Minibinder mutants against ribonucleotide reductase stimulatory protein

The target was ribonucleotide reductase stimulatory protein from the Terrabacteria group.

Target sequence: MVRYRHQLVITNKKEKYKMKIVFATRMGNTDELVRQKLGYTDAMLIVDGSEKVDGDYVLFTYTDGYGEVPGVVESFLENNKAGLKGVVATGSMVRHADTFAAAGDKIVKDFGGVLIAKVDVQGTEEDHAKIKSAIVAL

Starting binder sequence: YNLEDMTPEERRRAIRRQLRELMARERRFREQGTVEELGEAIRARLAFMREAEALGADMEEFEDILPP

Predicted starting complex, target first:
Amino acid sequence: MVRYRHQLVITNKKEKYKMKIVFATRMGNTDELVRQKLGYTDAMLIVDGSEKVDGDYVLFTYTDGYGEVPGVVESFLENNKAGLKGVVATGSMVRHADTFAAAGDKIVKDFGGVLIAKVDVQGTEEDHAKIKSAIVAL
Amino acid sequence: YNLEDMTPEERRRAIRRQLRELMARERRFREQGTVEELGEAIRARLAFMREAEALGADMEEFEDILPP
């Protein structure tokens, strides 16, 4: 009976992590946040926005220009409107303080979901803990 | 040639040259490639950037040649 319980626990861990993580990155900061700092090694990179995701997902994105949603992200969201549950936006307080991670606000306004966090570059350990907790709660 | 064996100035020039080549490849696939080819090109660029950052490079120095 212990083996059955252990196998069930393992299955539940896989199901617990089946919230899909989708990301776009420019400088590699969002990639590092998602894959290395948070450990979502199965996260899907948005390549051109034509990608499809079945079910619910959390989007990690940079902010392009001075506060705009990246074009590939906008295309992805148009193709995957129903599944968006949350957004994490990366930015740079040093280089883009006035439009810091504004893509996150624009996405939630236009497509829905909850704004989970805005993080500077790759985020702090506090950011990482908050983000992981928020994703588990979705 | 290994980035580890270079002076900081040599390394910076090598990184810029390699990023330009990777970006040219990425641009070509964006224009005339499959989504899979473009994805591979993007991942190769990001992997190189991560390698360079592990050796102390500041990717913001190269922002001018990265995608918008």

Every structure and binding outcome here is a prediction from a modelled interface, not a measurement.

The binder bearing glutamate 63 to tyrosine and proline 67 to glutamate was predicted to stick about as well as the starting design, which remained the incumbent. Tyr63 lay against target Met27 and Arg95 but gave up the salt bridges to Arg26 and Arg95. Glu67 replaced a backbone hydrogen bond to target Arg26 with a salt bridge, so the mutations may have offset each other.

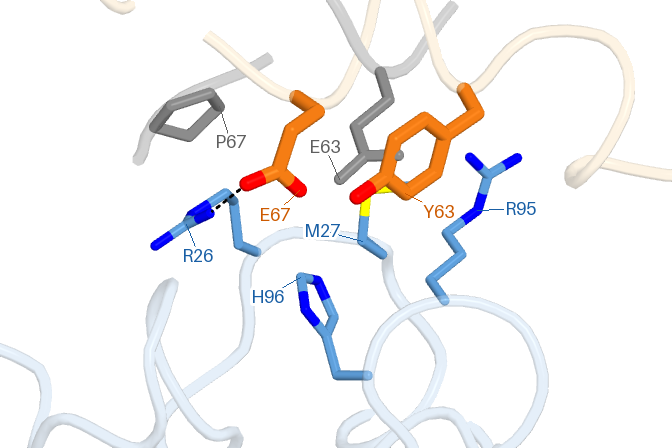
Glutamate 63 to tyrosine and proline 67 to glutamate, with old side chains gray, new ones orange, and target Arg26, Met27, Arg95 and His96 blue. Throughout, dashed lines are the polar contacts of just the one model drawn; the description keeps to bonds found in a majority of the models.

The leucine 38 to tyrosine mutant was expected to bind much as the incumbent did and was set aside. The ring kept leucine's contact with target Val47 and also reached Asp48, without evident benefit.

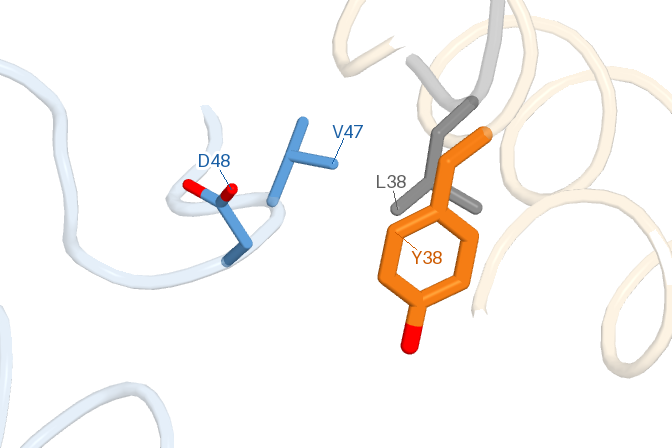
Leucine 38 to tyrosine, with target Val47 and Asp48.

On this prediction, glutamate 63 to lysine made binding far weaker. Glutamate had paired with target Arg26 and Arg95, whereas the mutant could not be placed reliably. Repulsion between lysine and those arginines was a likely cause.

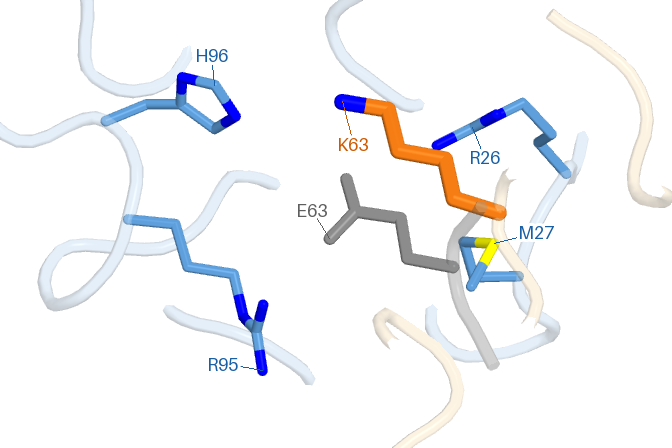
Glutamate 63 to lysine, with target Arg26, Met27 and Arg95.

The computed outcome of threonine 7 to proline was no real change in binding, and threonine stayed. Neither residue made lasting contact with the target from this binder loop.

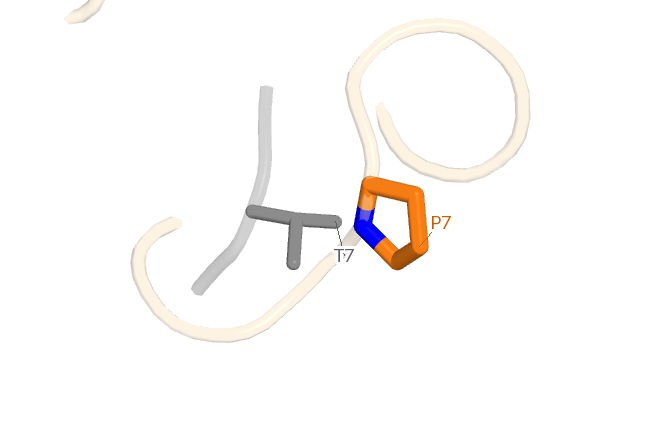
Threonine 7 to proline, with no target residue near enough to draw.

With methionine 59 to tyrosine, the binder was predicted to hold the target less well than the incumbent. Methionine, in helix 3, had only grazed target Met27. Tyrosine pressed against it, while binder Glu63 lost its packing and salt bridge with target Arg26. The first mutant had tolerated that loss, so the contacts did not fully explain the decline.

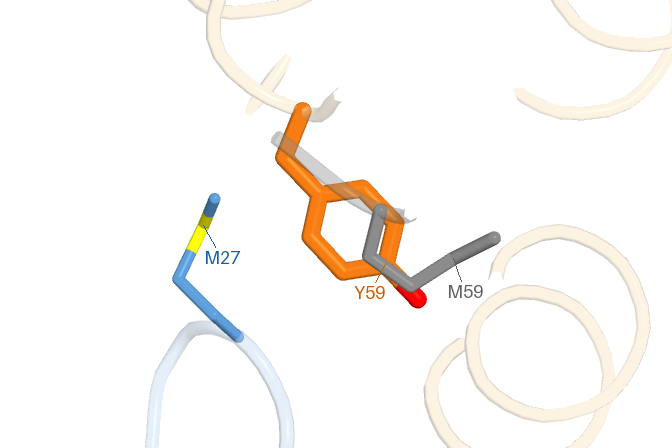
Methionine 59 to tyrosine, with target Met27.

The glutamate 63 to valine mutant was expected to bind about as avidly as the incumbent and was not kept. Valine retained only the packing against target Met27, which suggested that the salt bridges here were dispensable.

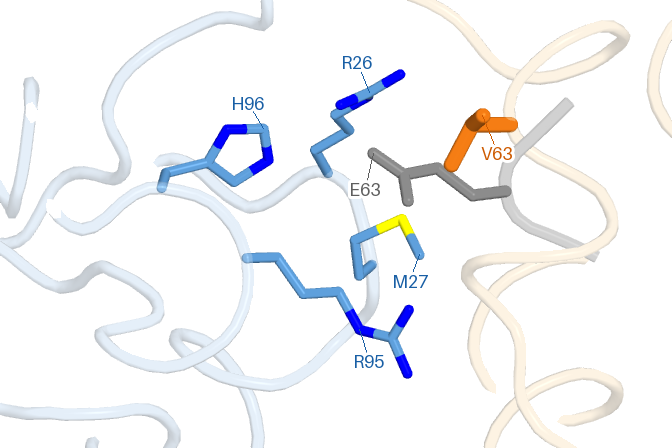
Glutamate 63 to valine, with target Arg26, Met27 and Arg95.

As modelled, leucine 46 to arginine made binding far weaker. Leucine, in helix 2, had rested on target Thr25, and the mutant gave no dependable bound arrangement. A long, charged side chain probably did not suit this packed site.

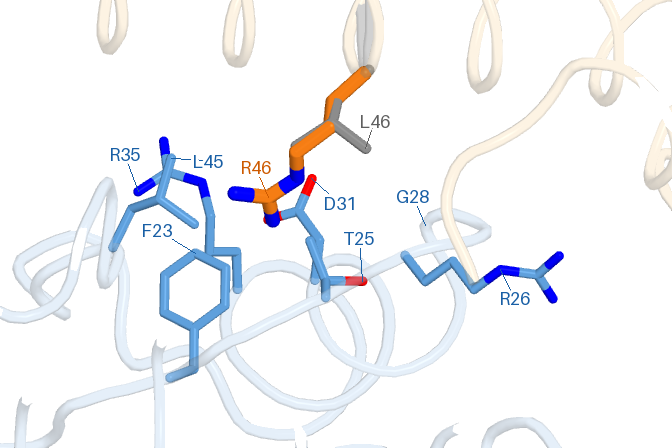
Leucine 46 to arginine, laid onto the earlier design's pose, with target Thr25, Asp31, Arg35 and Leu45.

The predicted outcome of leucine 46 to glutamine was a large loss of binding. Again the binder's placement was uncertain. Since glutamine is uncharged and near leucine in size, the position facing target Thr25 seemed to need nonpolar character.

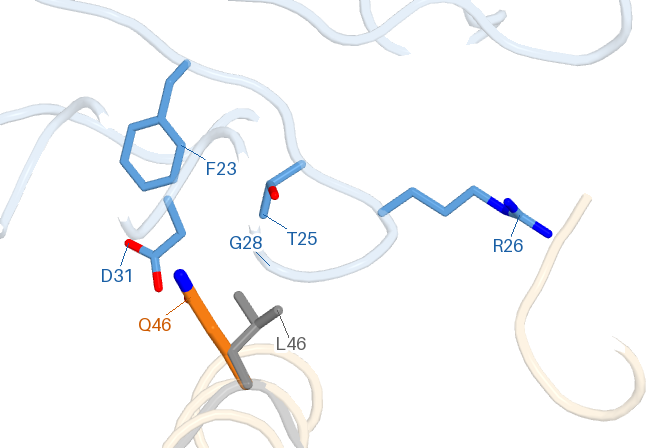
Leucine 46 to glutamine, laid onto the earlier design's pose, with target Phe23, Thr25 and Asp31.

The binder bearing glutamate 63 to glycine was computed to stick about as well as the incumbent, which stayed in place. Only the backbone hydrogen bond to target Arg26 survived. With the side chain apparently expendable, lysine's penalty looked more like the cost of positive charge than of missing contacts.

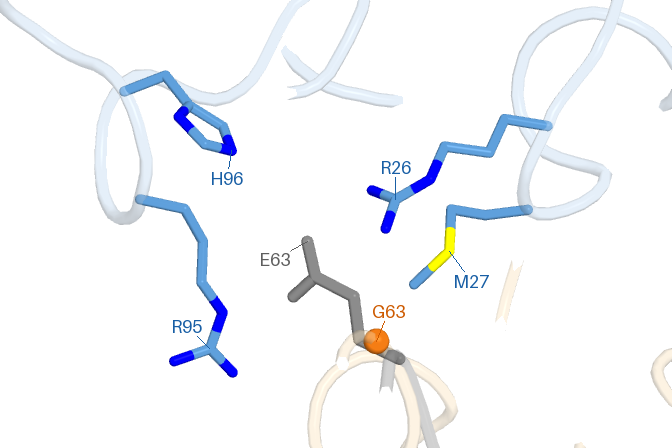
Glutamate 63 to glycine, with target Arg26, Met27 and Arg95.

The glutamate 53 to arginine mutant was expected to bind more avidly and became the incumbent. Glutamate, in helix 2, had scarcely reached target Asn29, whereas arginine donated a hydrogen bond to the backbone of target Met27. Removing a negative charge near target Glu32 may also have helped.

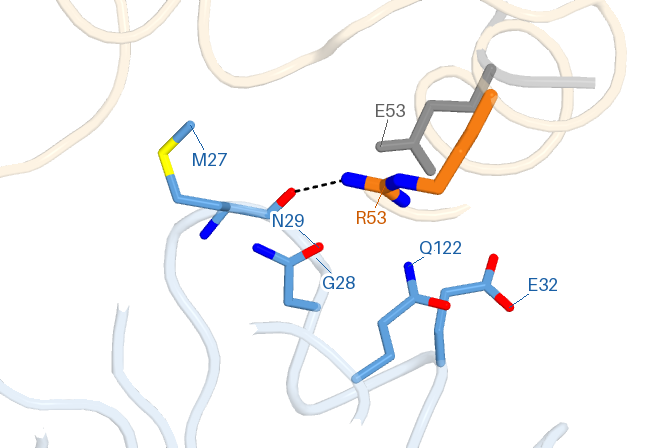
Glutamate 53 to arginine, with target Met27, Asn29 and Glu32.

On this prediction, arginine 43 to glutamate made binding stronger, and it was carried forward with Arg53. This helix 2 position still lay against target Leu45 and now formed a salt bridge with target Arg35, a plausible source of the gain. Elsewhere, binder Arg53 gained a hydrogen bond to target Asn29, and binder Arg50 lost its salt bridge to target Glu32.

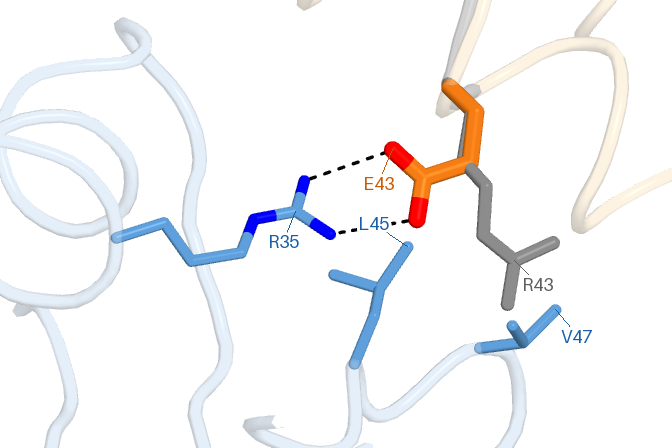
Arginine 43 to glutamate, with target Arg35, Leu45 and Val47.

The modelled outcome of valine 35 to lysine was no real change in binding, so valine stayed. Lysine preserved the packing against target Val47 and Asp48, adding a hydrogen bond to Ser50 and a salt bridge to Glu51. These may only have repaid the cost of ordering a flexible side chain and displacing water.

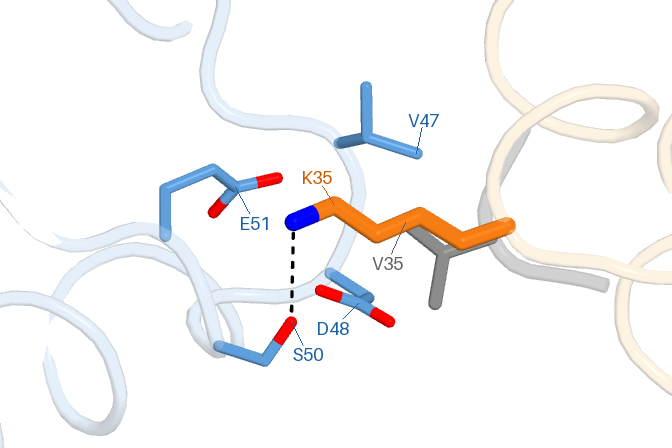
Valine 35 to lysine, with target Val47, Asp48, Ser50 and Glu51.

The binder carrying isoleucine 42 to tryptophan was predicted to stick far worse than the incumbent. Tryptophan still met target Leu45 and Val47, but binder Val35 came away from target Val47, binder Glu43 from target Leu45, and binder Arg45 from the backbone of target Arg26. The bulky ring probably displaced helix 2, and a new backbone hydrogen bond between binder Pro68 and target Tyr62 did not compensate.

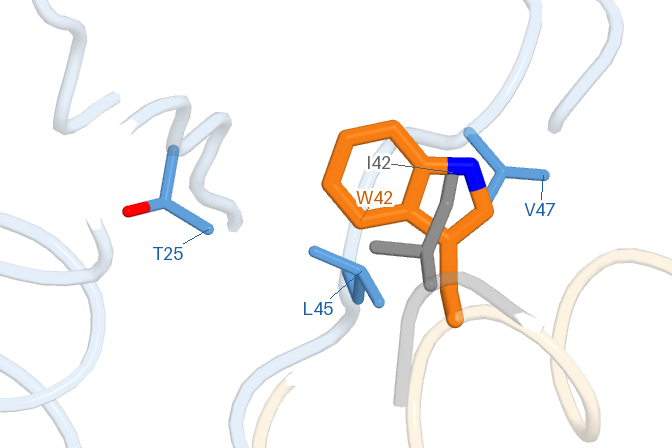
Isoleucine 42 to tryptophan, with target Thr25, Leu45 and Val47.

The leucine 46 to histidine mutant was expected to bind much less avidly than the incumbent, in which leucine touched target Thr25, Asp31 and Leu45. Histidine touched Thr25 and Arg26 instead. Hydrogen bonds from binder Arg53 to target Asn29 and from binder Glu63 to target His96 also disappeared. Like arginine and glutamine, histidine seemed too polar to stand in for leucine.

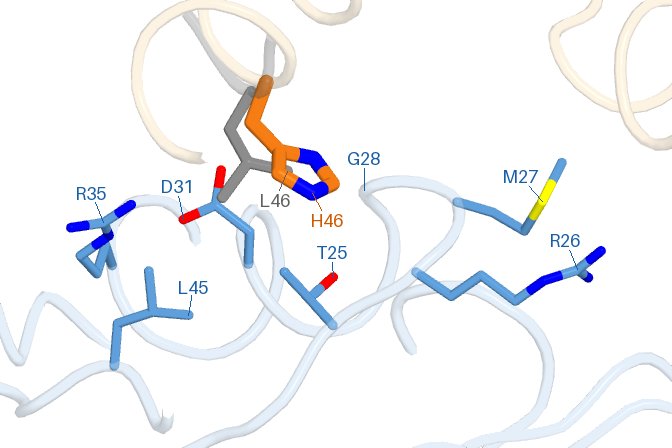
Leucine 46 to histidine, with target Thr25, Arg26, Asp31 and Leu45.

As computed, proline 67 to asparagine made binding stronger, and this mutant became the incumbent. Proline, in the binder's terminal loop, had offered target Arg26 only a backbone hydrogen bond, while asparagine both hydrogen-bonded to it and lay against it. This closer fit may have outweighed the loss of binder Glu63's packing and salt bridge with target Arg26, and of binder Glu60's packing against target Arg95.

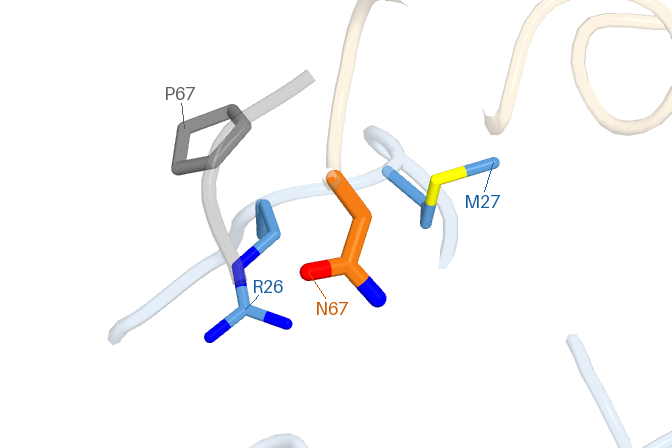
Proline 67 to asparagine, with target Arg26 and Met27.

The predicted outcome of tyrosine 1 to methionine together with methionine 49 to glutamate was a gain in binding, and both were kept. Position 1 made no persistent target contact before or after. In helix 2, Met49 had leaned on target Met27, whereas Glu49 merely brushed Met27 and Gly28. Binder Asn67 gained contact with target Met27, and binder Ile42 lost contact with target Val47. These shifts did not clearly explain the gain, and neither mutation was tried alone.

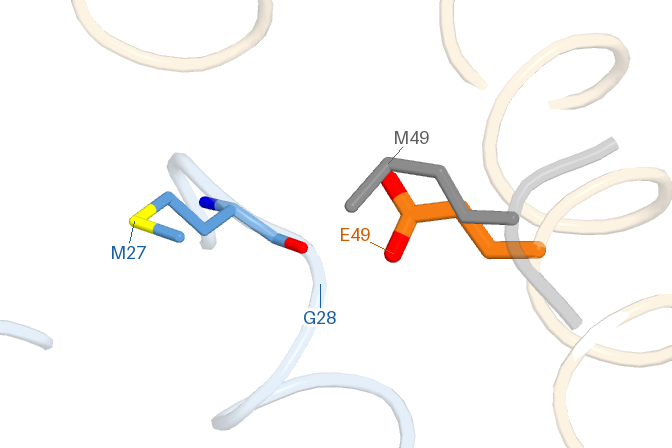
Methionine 49 to glutamate, with target Met27 and Gly28.

The binder bearing glutamate 60 to alanine was predicted to stick about as well as the incumbent and was not adopted. Glutamate, in helix 3, had hydrogen-bonded to target Asn29 and held target Arg95 through a backbone hydrogen bond and a salt bridge. Alanine only skimmed target Met27, so those polar contacts apparently added little overall.

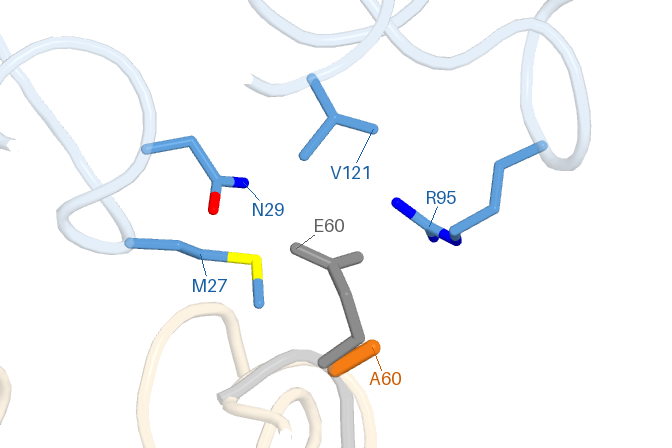
Glutamate 60 to alanine, with target Met27, Asn29, Arg95 and Val121.

The best design overall combined tyrosine 1 to methionine, arginine 43 to glutamate, methionine 49 to glutamate, glutamate 53 to arginine and proline 67 to asparagine. It was predicted to bind far better than the start, and its interface was modelled with confidence.

Final binder sequence: MNLEDMTPEERRRAIRRQLRELMARERRFREQGTVEELGEAIEARLAFEREARALGADMEEFEDILNP

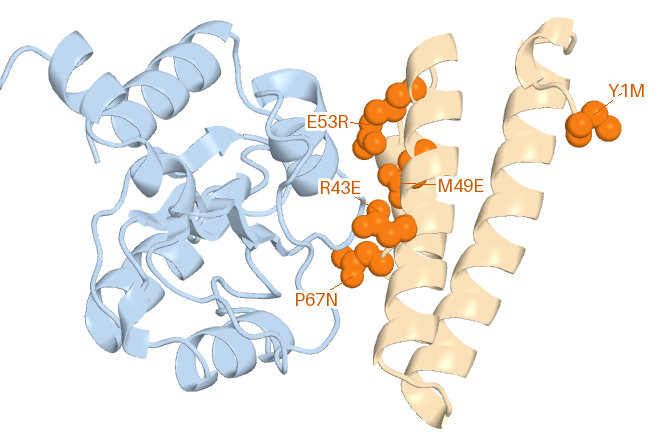
The final complex, with the target pale blue, the binder pale orange, and side chains that differ from the start as orange spheres.

For this target, the predictions favored a compact aliphatic core on binder helix 2, with Ile42 against target Leu45 and Leu46 against target Thr25 and Asp31. Binder Val35 and Leu38 covered target Val47, and each tolerated a larger replacement without benefit. Around this core, they favored polar side chains matched to their partners: an acid at binder position 43 facing target Arg35, arginine at 53 near target Asn29 and Glu32, and asparagine at 67 against target Arg26 and Met27. Binder Met1 and Glu49 were supported only as a pair. Binder Arg45, Arg50 and Leu66 contacted target Arg26, Asp31 and Met27, respectively, but were never varied.

The predictions argued against polar or charged residues at binder position 46, tryptophan at 42, tyrosine at 59, and a positive charge at 63 beside target Arg26 and Arg95. Salt bridges could be removed at binder positions 60 or 63, or added at 35, with little predicted effect on binding. The favored pattern was an undisturbed nonpolar core with compatible charges around it.